The target is a C-type lectin domain-containing protein from Bifurcata.

Target sequence: MMGRVAYFSLCLFDILLFSTFPEAEASICARNWLQNQRNCSAYFDTKMTWHQAEIECQSYGRGAHLASILSEAEANLLAHHISSHQQIPNNVWIGLHDPRGNRRWRWSDESVYNFQAWNQSQPNISRRSKYCVELLLSTGFKKWKNALCRKPNTYICKYQL

Starting minibinder sequence: MSEEERRRLRELLREHPDWPKDVLEELDDDDGLTPEEARQYIRNMKAHLGLRGMPDEEFVRIFREIRAAQ

Predicted complex (target, then binder):
Amino acid sequence: MMGRVAYFSLCLFDILLFSTFPEAEASICARNWLQNQRNCSAYFDTKMTWHQAEIECQSYGRGAHLASILSEAEANLLAHHISSHQQIPNNVWIGLHDPRGNRRWRWSDESVYNFQAWNQSQPNISRRSKYCVELLLSTGFKKWKNALCRKPNTYICKYQL
Amino acid sequence: MSEEERRRLRELLREHPDWPKDVLEELDDDDGLTPEEARQYIRNMKAHLGLRGMPDEEFVRIFREIRAAQ
């Protein structure tokens, strides 16, 4: 009987601890990450292949991936964020890719692919090896092009609170 | 357009040795930019660098010169 009472008291204490820490962390983005509602994004001015950049985004924790772009409003916000932080102009990796080479574009964070911002005449599906997607400097980072996944680009990461 | 701007661009390109290669690969890609898109790509780079007064052809020529010297 006494052991169950002590165990019950420890469980209640643990519940209170979880309530205070998760709620506080869930309300703000990490330092130096742009907050847009529940989305946290960060631009990184280091060139990597798409796969290296995806691994790097995930290494920051919190469920971070290469950024998905799910609306025009988000696209405009991320484009502005990139323009403000980029020192050496370059195209930018986002989380869209075709991992099976079957013309089915997917976000690496598993978001639903409904919003599209392909540049004129893109994606070029006649090229079999251009399975990763970059934001184009030529469009102020608002439009997409498929490119070779080994191309070195800077990148933008995103997670949700 | 000043000699100082040309010197500043050349110094910046030498400090970032992969950048000339990457820019020229974007411009020379056979699945690449239309002529209009290439002009806007160059203009957006010049705007980022504070080099709006440099002619497009001179900007690209400096990239090709630095790349060839690598």

All structures and binding changes described here were computed from predicted interfaces, not measured.

The Q40E variant was predicted to bind the target far more weakly than the reference, meaning the best design so far, here the starting one. Binder Q40, in helix 3, had only grazed target S138, and with glutamate the binder could not be placed confidently. A new negative charge may have been unwelcome there, though so slight a contact hardly explained the loss.

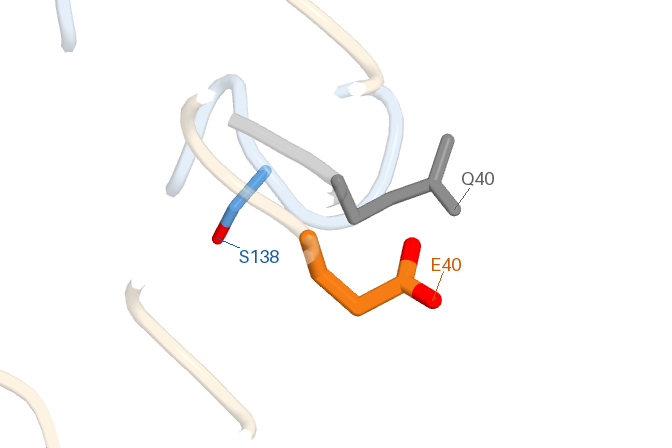
Q40E beside target S138, with the old side chain in gray, the new one in orange and target residues in blue. Throughout, dashed lines are the polar contacts of just the one model drawn; a bond that most other predictions lack is treated as absent in the text.

Model output for W19L showed greatly impaired binding. In binder helix 2, W19 had packed against target I88 and P89 and hydrogen-bonded to the P89 backbone. The variant had no reliable pose, plausibly because leucine is smaller and its side chain cannot donate that bond.

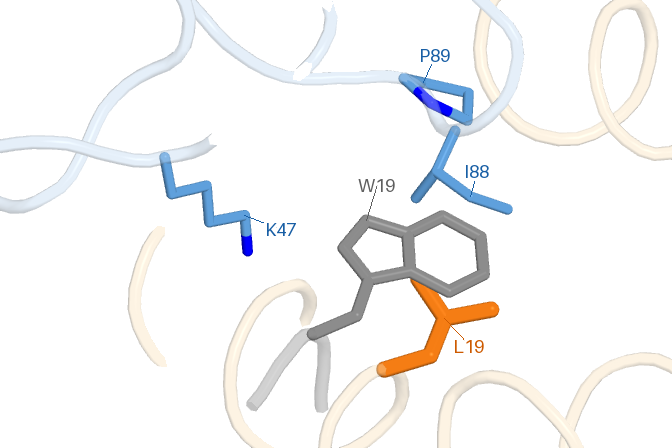
W19L with target K47, I88 and P89.

With D22L, predicted affinity fell far below that of the reference. Binder D22, also in helix 2, had formed a salt bridge with target K47. Leucine offers a lysine no countercharge, which may be why the binder's placement became uncertain.

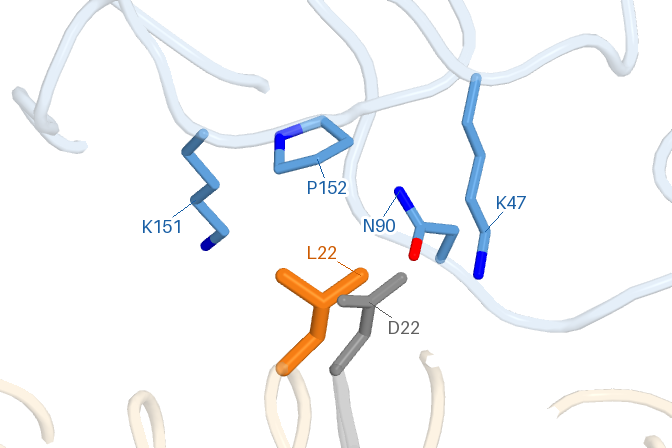
D22L with target K47, N90, K151 and P152.

All told, the D18F/M45L variant was expected to bind much more weakly. Binder D18 in helix 2 had made no steady contact, while M45 in helix 3 had rested on target P89 and L137. No dependable complex emerged. Branched leucine may have fitted worse than flexible methionine, but the exchange of a charge for a ring at position 18 could also have been responsible.

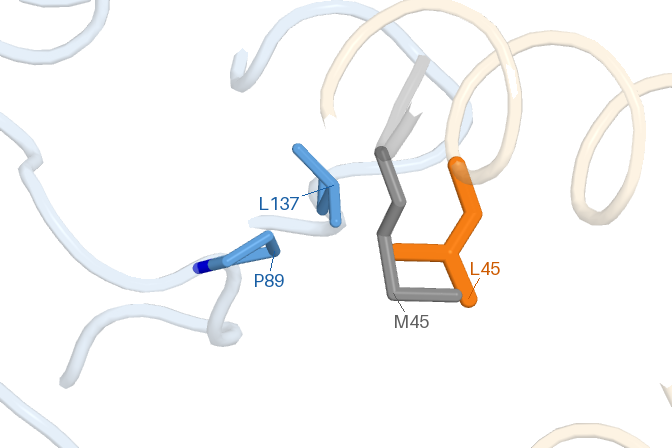
M45L with target P89 and L137.

For H16R, the model indicated severely impaired binding. Binder H16 had lain against target I88 from a loop, and the arginine variant lacked a well-defined pose. A long, charged side chain was probably a poorer partner for isoleucine than the compact ring.

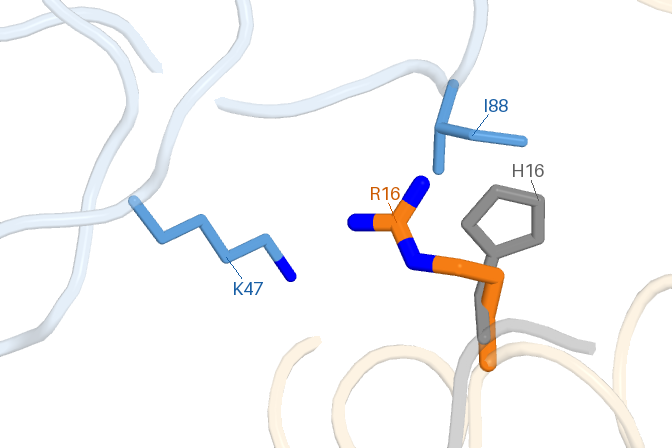
H16R, laid onto the earlier design's pose, with target K47 and I88.

D31E sharply lowered the computed affinity relative to the reference. Binder loop residue D31 had hydrogen-bonded to target N124, packed against N124 and R127, and formed a salt bridge with K130. Glutamate kept the charge, yet no trustworthy pose remained, suggesting that one extra methylene put the carboxylate out of register with these partners.

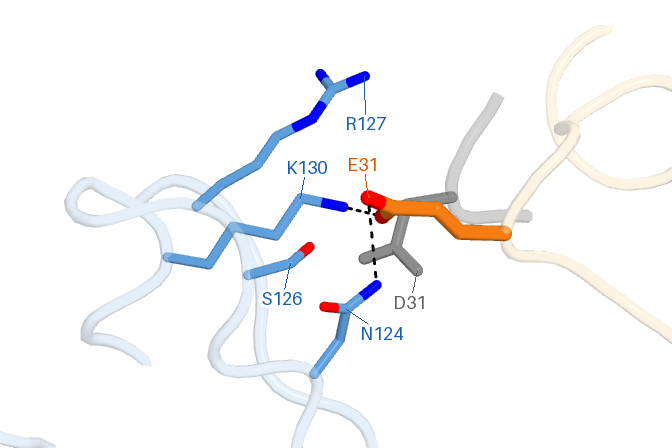
D31E with target N124, S126, R127 and K130.

The Y41L variant was predicted to bind far more weakly. From binder helix 3, Y41 had covered target L137 and S138. With leucine the model could not settle on a binding mode, perhaps because the smaller side chain could not replace the ring's broad surface.

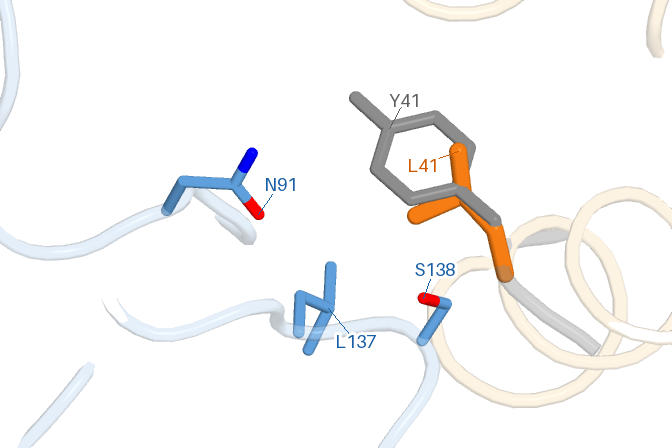
Y41L with target N91, L137 and S138.

Model output for Q40Y/N44I pointed to heavily impaired binding. Binder Q40 had just brushed target S138, whereas N44, a helical turn away, had packed on target L137 and hydrogen-bonded to the backbone of L137 and S138. The variant could not be positioned with confidence. Isoleucine's side chain cannot make those bonds, a plausible cause, although the bulky tyrosine was not tested separately.

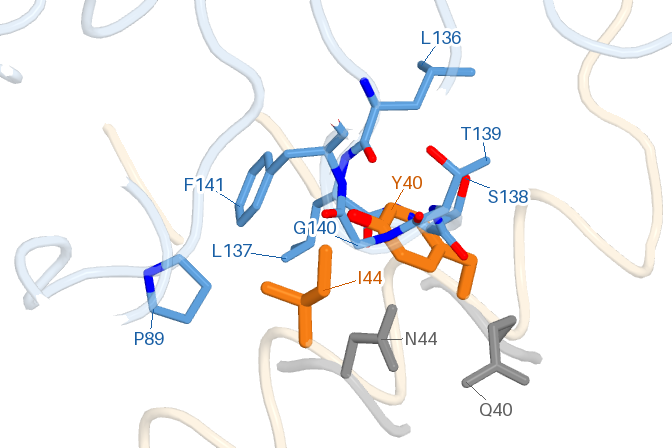
Q40Y/N44I, laid onto the earlier design's pose, with target P89 and L136 through F141.

With L33Y, predicted affinity rose above that of the reference. Binder loop residue L33 had scarcely reached target S138, while tyrosine formed a hydrogen bond with target N91. Its greater length and polar tip appeared to put an underused position to work. This variant became the reference.

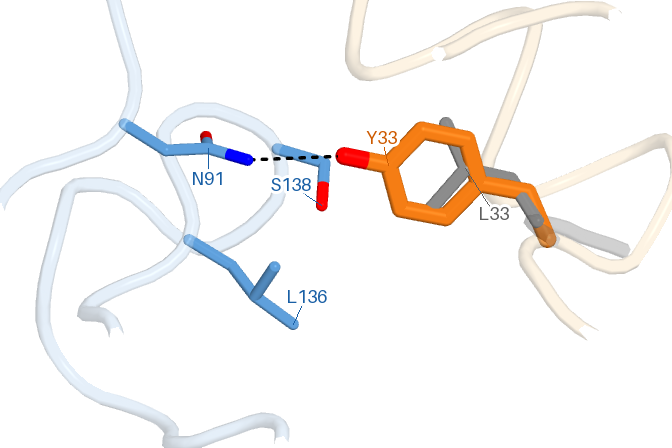
L33Y with target N91, L136 and S138.

All told, adding D31E/Q40E was expected to weaken binding greatly. In the new reference, binder D31 had hydrogen-bonded to target N124 and paired with both R127 and K130, and binder Q40 had packed on target S138. The double mutant gave no credible pose. Each mutation had already been damaging alone, and neither combining them nor the presence of Y33 rescued them.

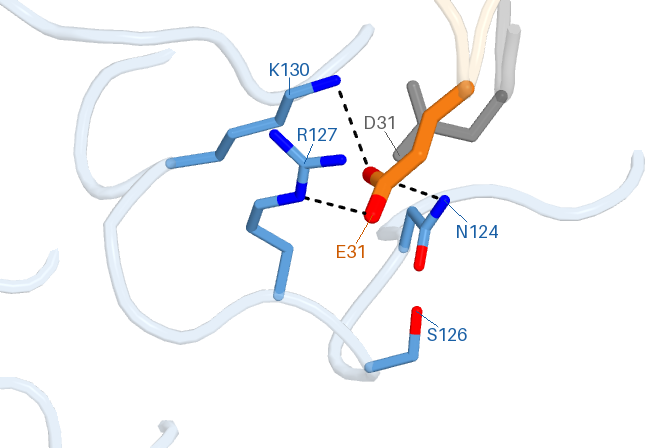
D31E with target N124, S126, R127 and K130.

For E26Y, the model reported much poorer binding. Binder E26, in helix 2, had hydrogen-bonded to target N91 and formed a salt bridge with K151, while lying near the like charge of target E134. Tyrosine left the complex unresolved. Any relief from that repulsion was apparently outweighed by the lost salt bridge or the added bulk.

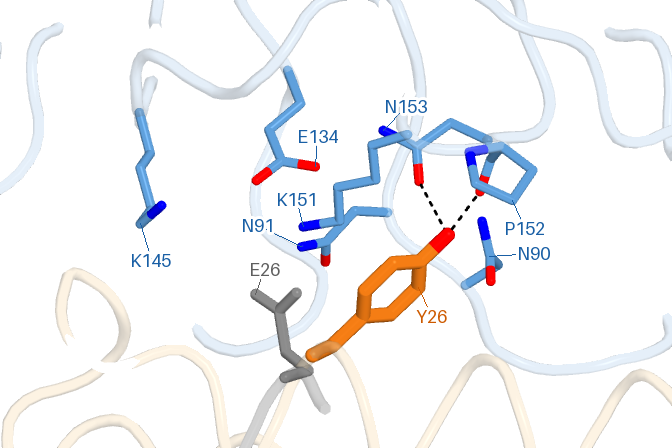
E26Y with target N91, E134, K145, K151 and their neighbors.

E26H also left the computed affinity far below that of the reference, with no convincing pose. Histidine is smaller than tyrosine and can form hydrogen bonds, but it likewise lacks a negative charge for target K151. Together, the two variants suggested that the carboxylate was worth keeping despite nearby target E134.

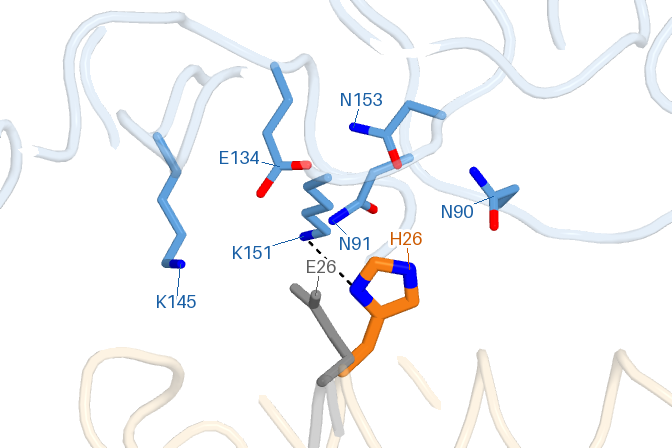
E26H with target N91, E134, K145, K151 and their neighbors.

The H48L variant was predicted to bind more weakly. In helix 3 of the reference, H48 had packed on target Q86 and P89 and hydrogen-bonded to the backbone of Q86 and Q87. Leucine kept the packing but lost the bonds, and its shape seemingly offered too little in return.

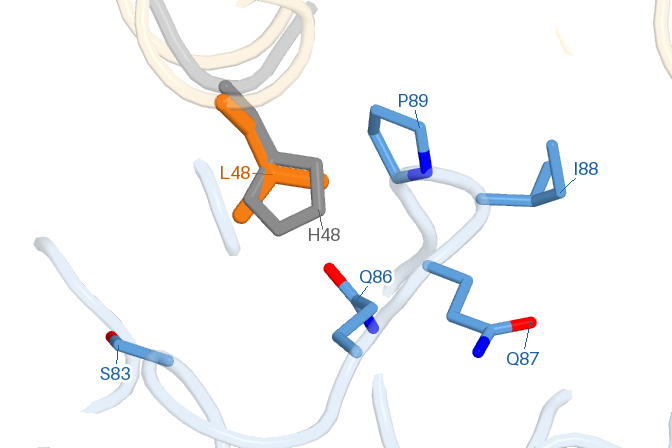
H48L with target S83, Q86, Q87, I88 and P89.

Model output for L49F showed strongly impaired binding. Binder L49, in helix 3, had touched target P89, and phenylalanine spread across Q87, I88 and P89. However, binder W19 lost its packing on P89. The larger ring may have gained its contacts by crowding out a more valuable one.

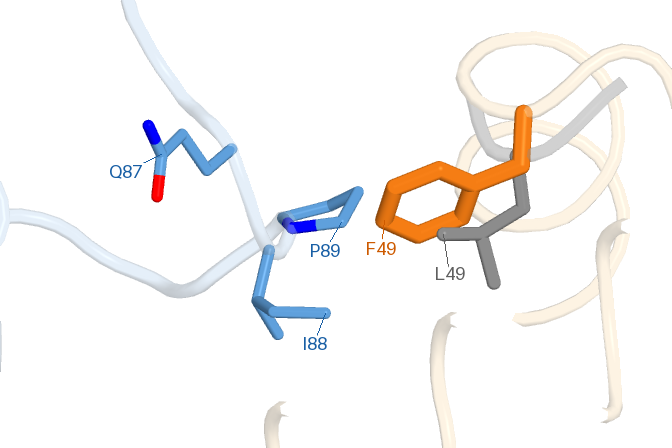
L49F with target Q87, I88 and P89.

With Q40S/Y41W, predicted affinity dropped steeply. Binder Q40 had packed on target S138 and binder Y41 on target L137, but the variant had no secure placement. Serine may have been too short or tryptophan too large; the two effects could not be separated.

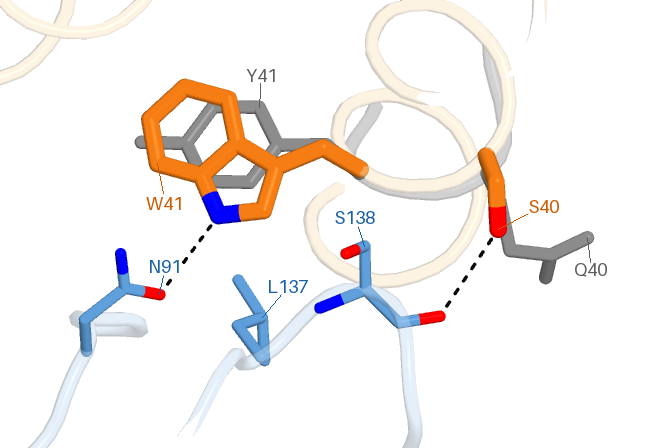
Q40S/Y41W with target N91, L137 and S138.

All told, the H48I variant was expected to bind more strongly. Like leucine, isoleucine kept the packing on target Q86 and P89 and gave up histidine's hydrogen bonds to the target backbone. Binder D31 also stopped packing on target R127. These contacts did not explain the gain, although isoleucine's branching nearer the backbone may have fitted better than leucine's. The bonds were evidently dispensable, and this variant, carrying L33Y/H48I, became the reference.

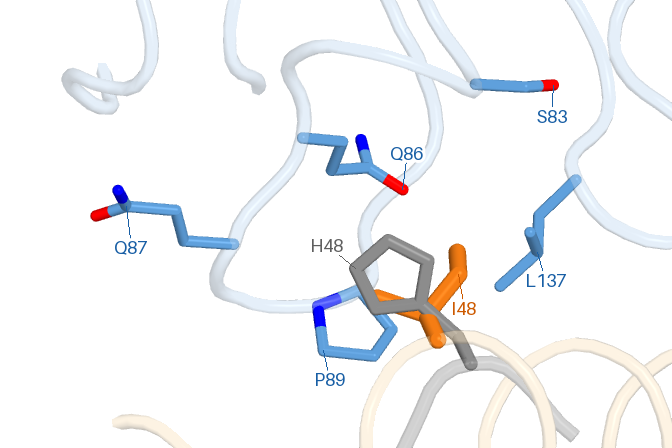
H48I with target S83, Q86, Q87, P89 and L137.

For W19Y/Q40N, the model indicated improved binding. Binder Y19 preserved tryptophan's packing on target I88 and P89 and its hydrogen bond to the P89 backbone, consistent with a need for an aromatic donor that leucine had not met. Binder N40 packed on target S138, which Q40 had only skimmed in this reference. Neither mutation was tested alone, so neither could take the credit, and both were kept.

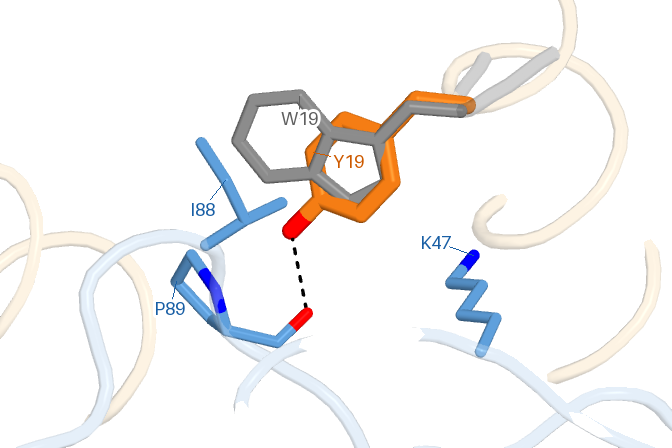
W19Y with target K47, I88 and P89.

The best design overall was W19Y/L33Y/Q40N/H48I, with a confidently modelled interface and far better predicted binding than the start.

Final sequence: MSEEERRRLRELLREHPDYPKDVLEELDDDDGYTPEEARNYIRNMKAILGLRGMPDEEFVRIFREIRAAQ

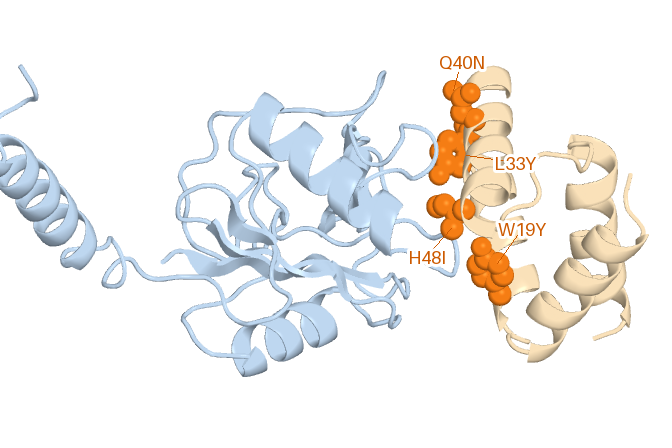
The whole final complex, with the target in pale blue, the binder in pale orange and side chains that differ from the start as orange spheres.

Taken together, the predictions favored a closely fitted cover over the target loop from Q86 to P89, supplied by binder L12, H16, Y19, M45, I48 and L49. Position 19 suited an aromatic side chain able to hydrogen-bond to the target backbone. Position 48 preferred isoleucine to histidine or leucine, while arginine at 16 and phenylalanine at 49 were disfavored.

At target L137 and S138, they favored tyrosine at binder position 41, with the small, neutral amides N40 and N44 alongside; glutamate at 40 was best avoided. Tyrosine also helped at binder position 33, although its hydrogen bond to target N91 was not among the final design's contacts.

The target's lysines called for acidic partners: binder D22 for K47, E26 for K151, D29 for K130 and K145, and D31 for K130. Binder E37 added a hydrogen bond to target N119, though neither it nor D29 was varied. The predictions argued against removing the charge at 22 or 26, lengthening the aspartate at 31, or trading a polar anchor for hydrophobic bulk.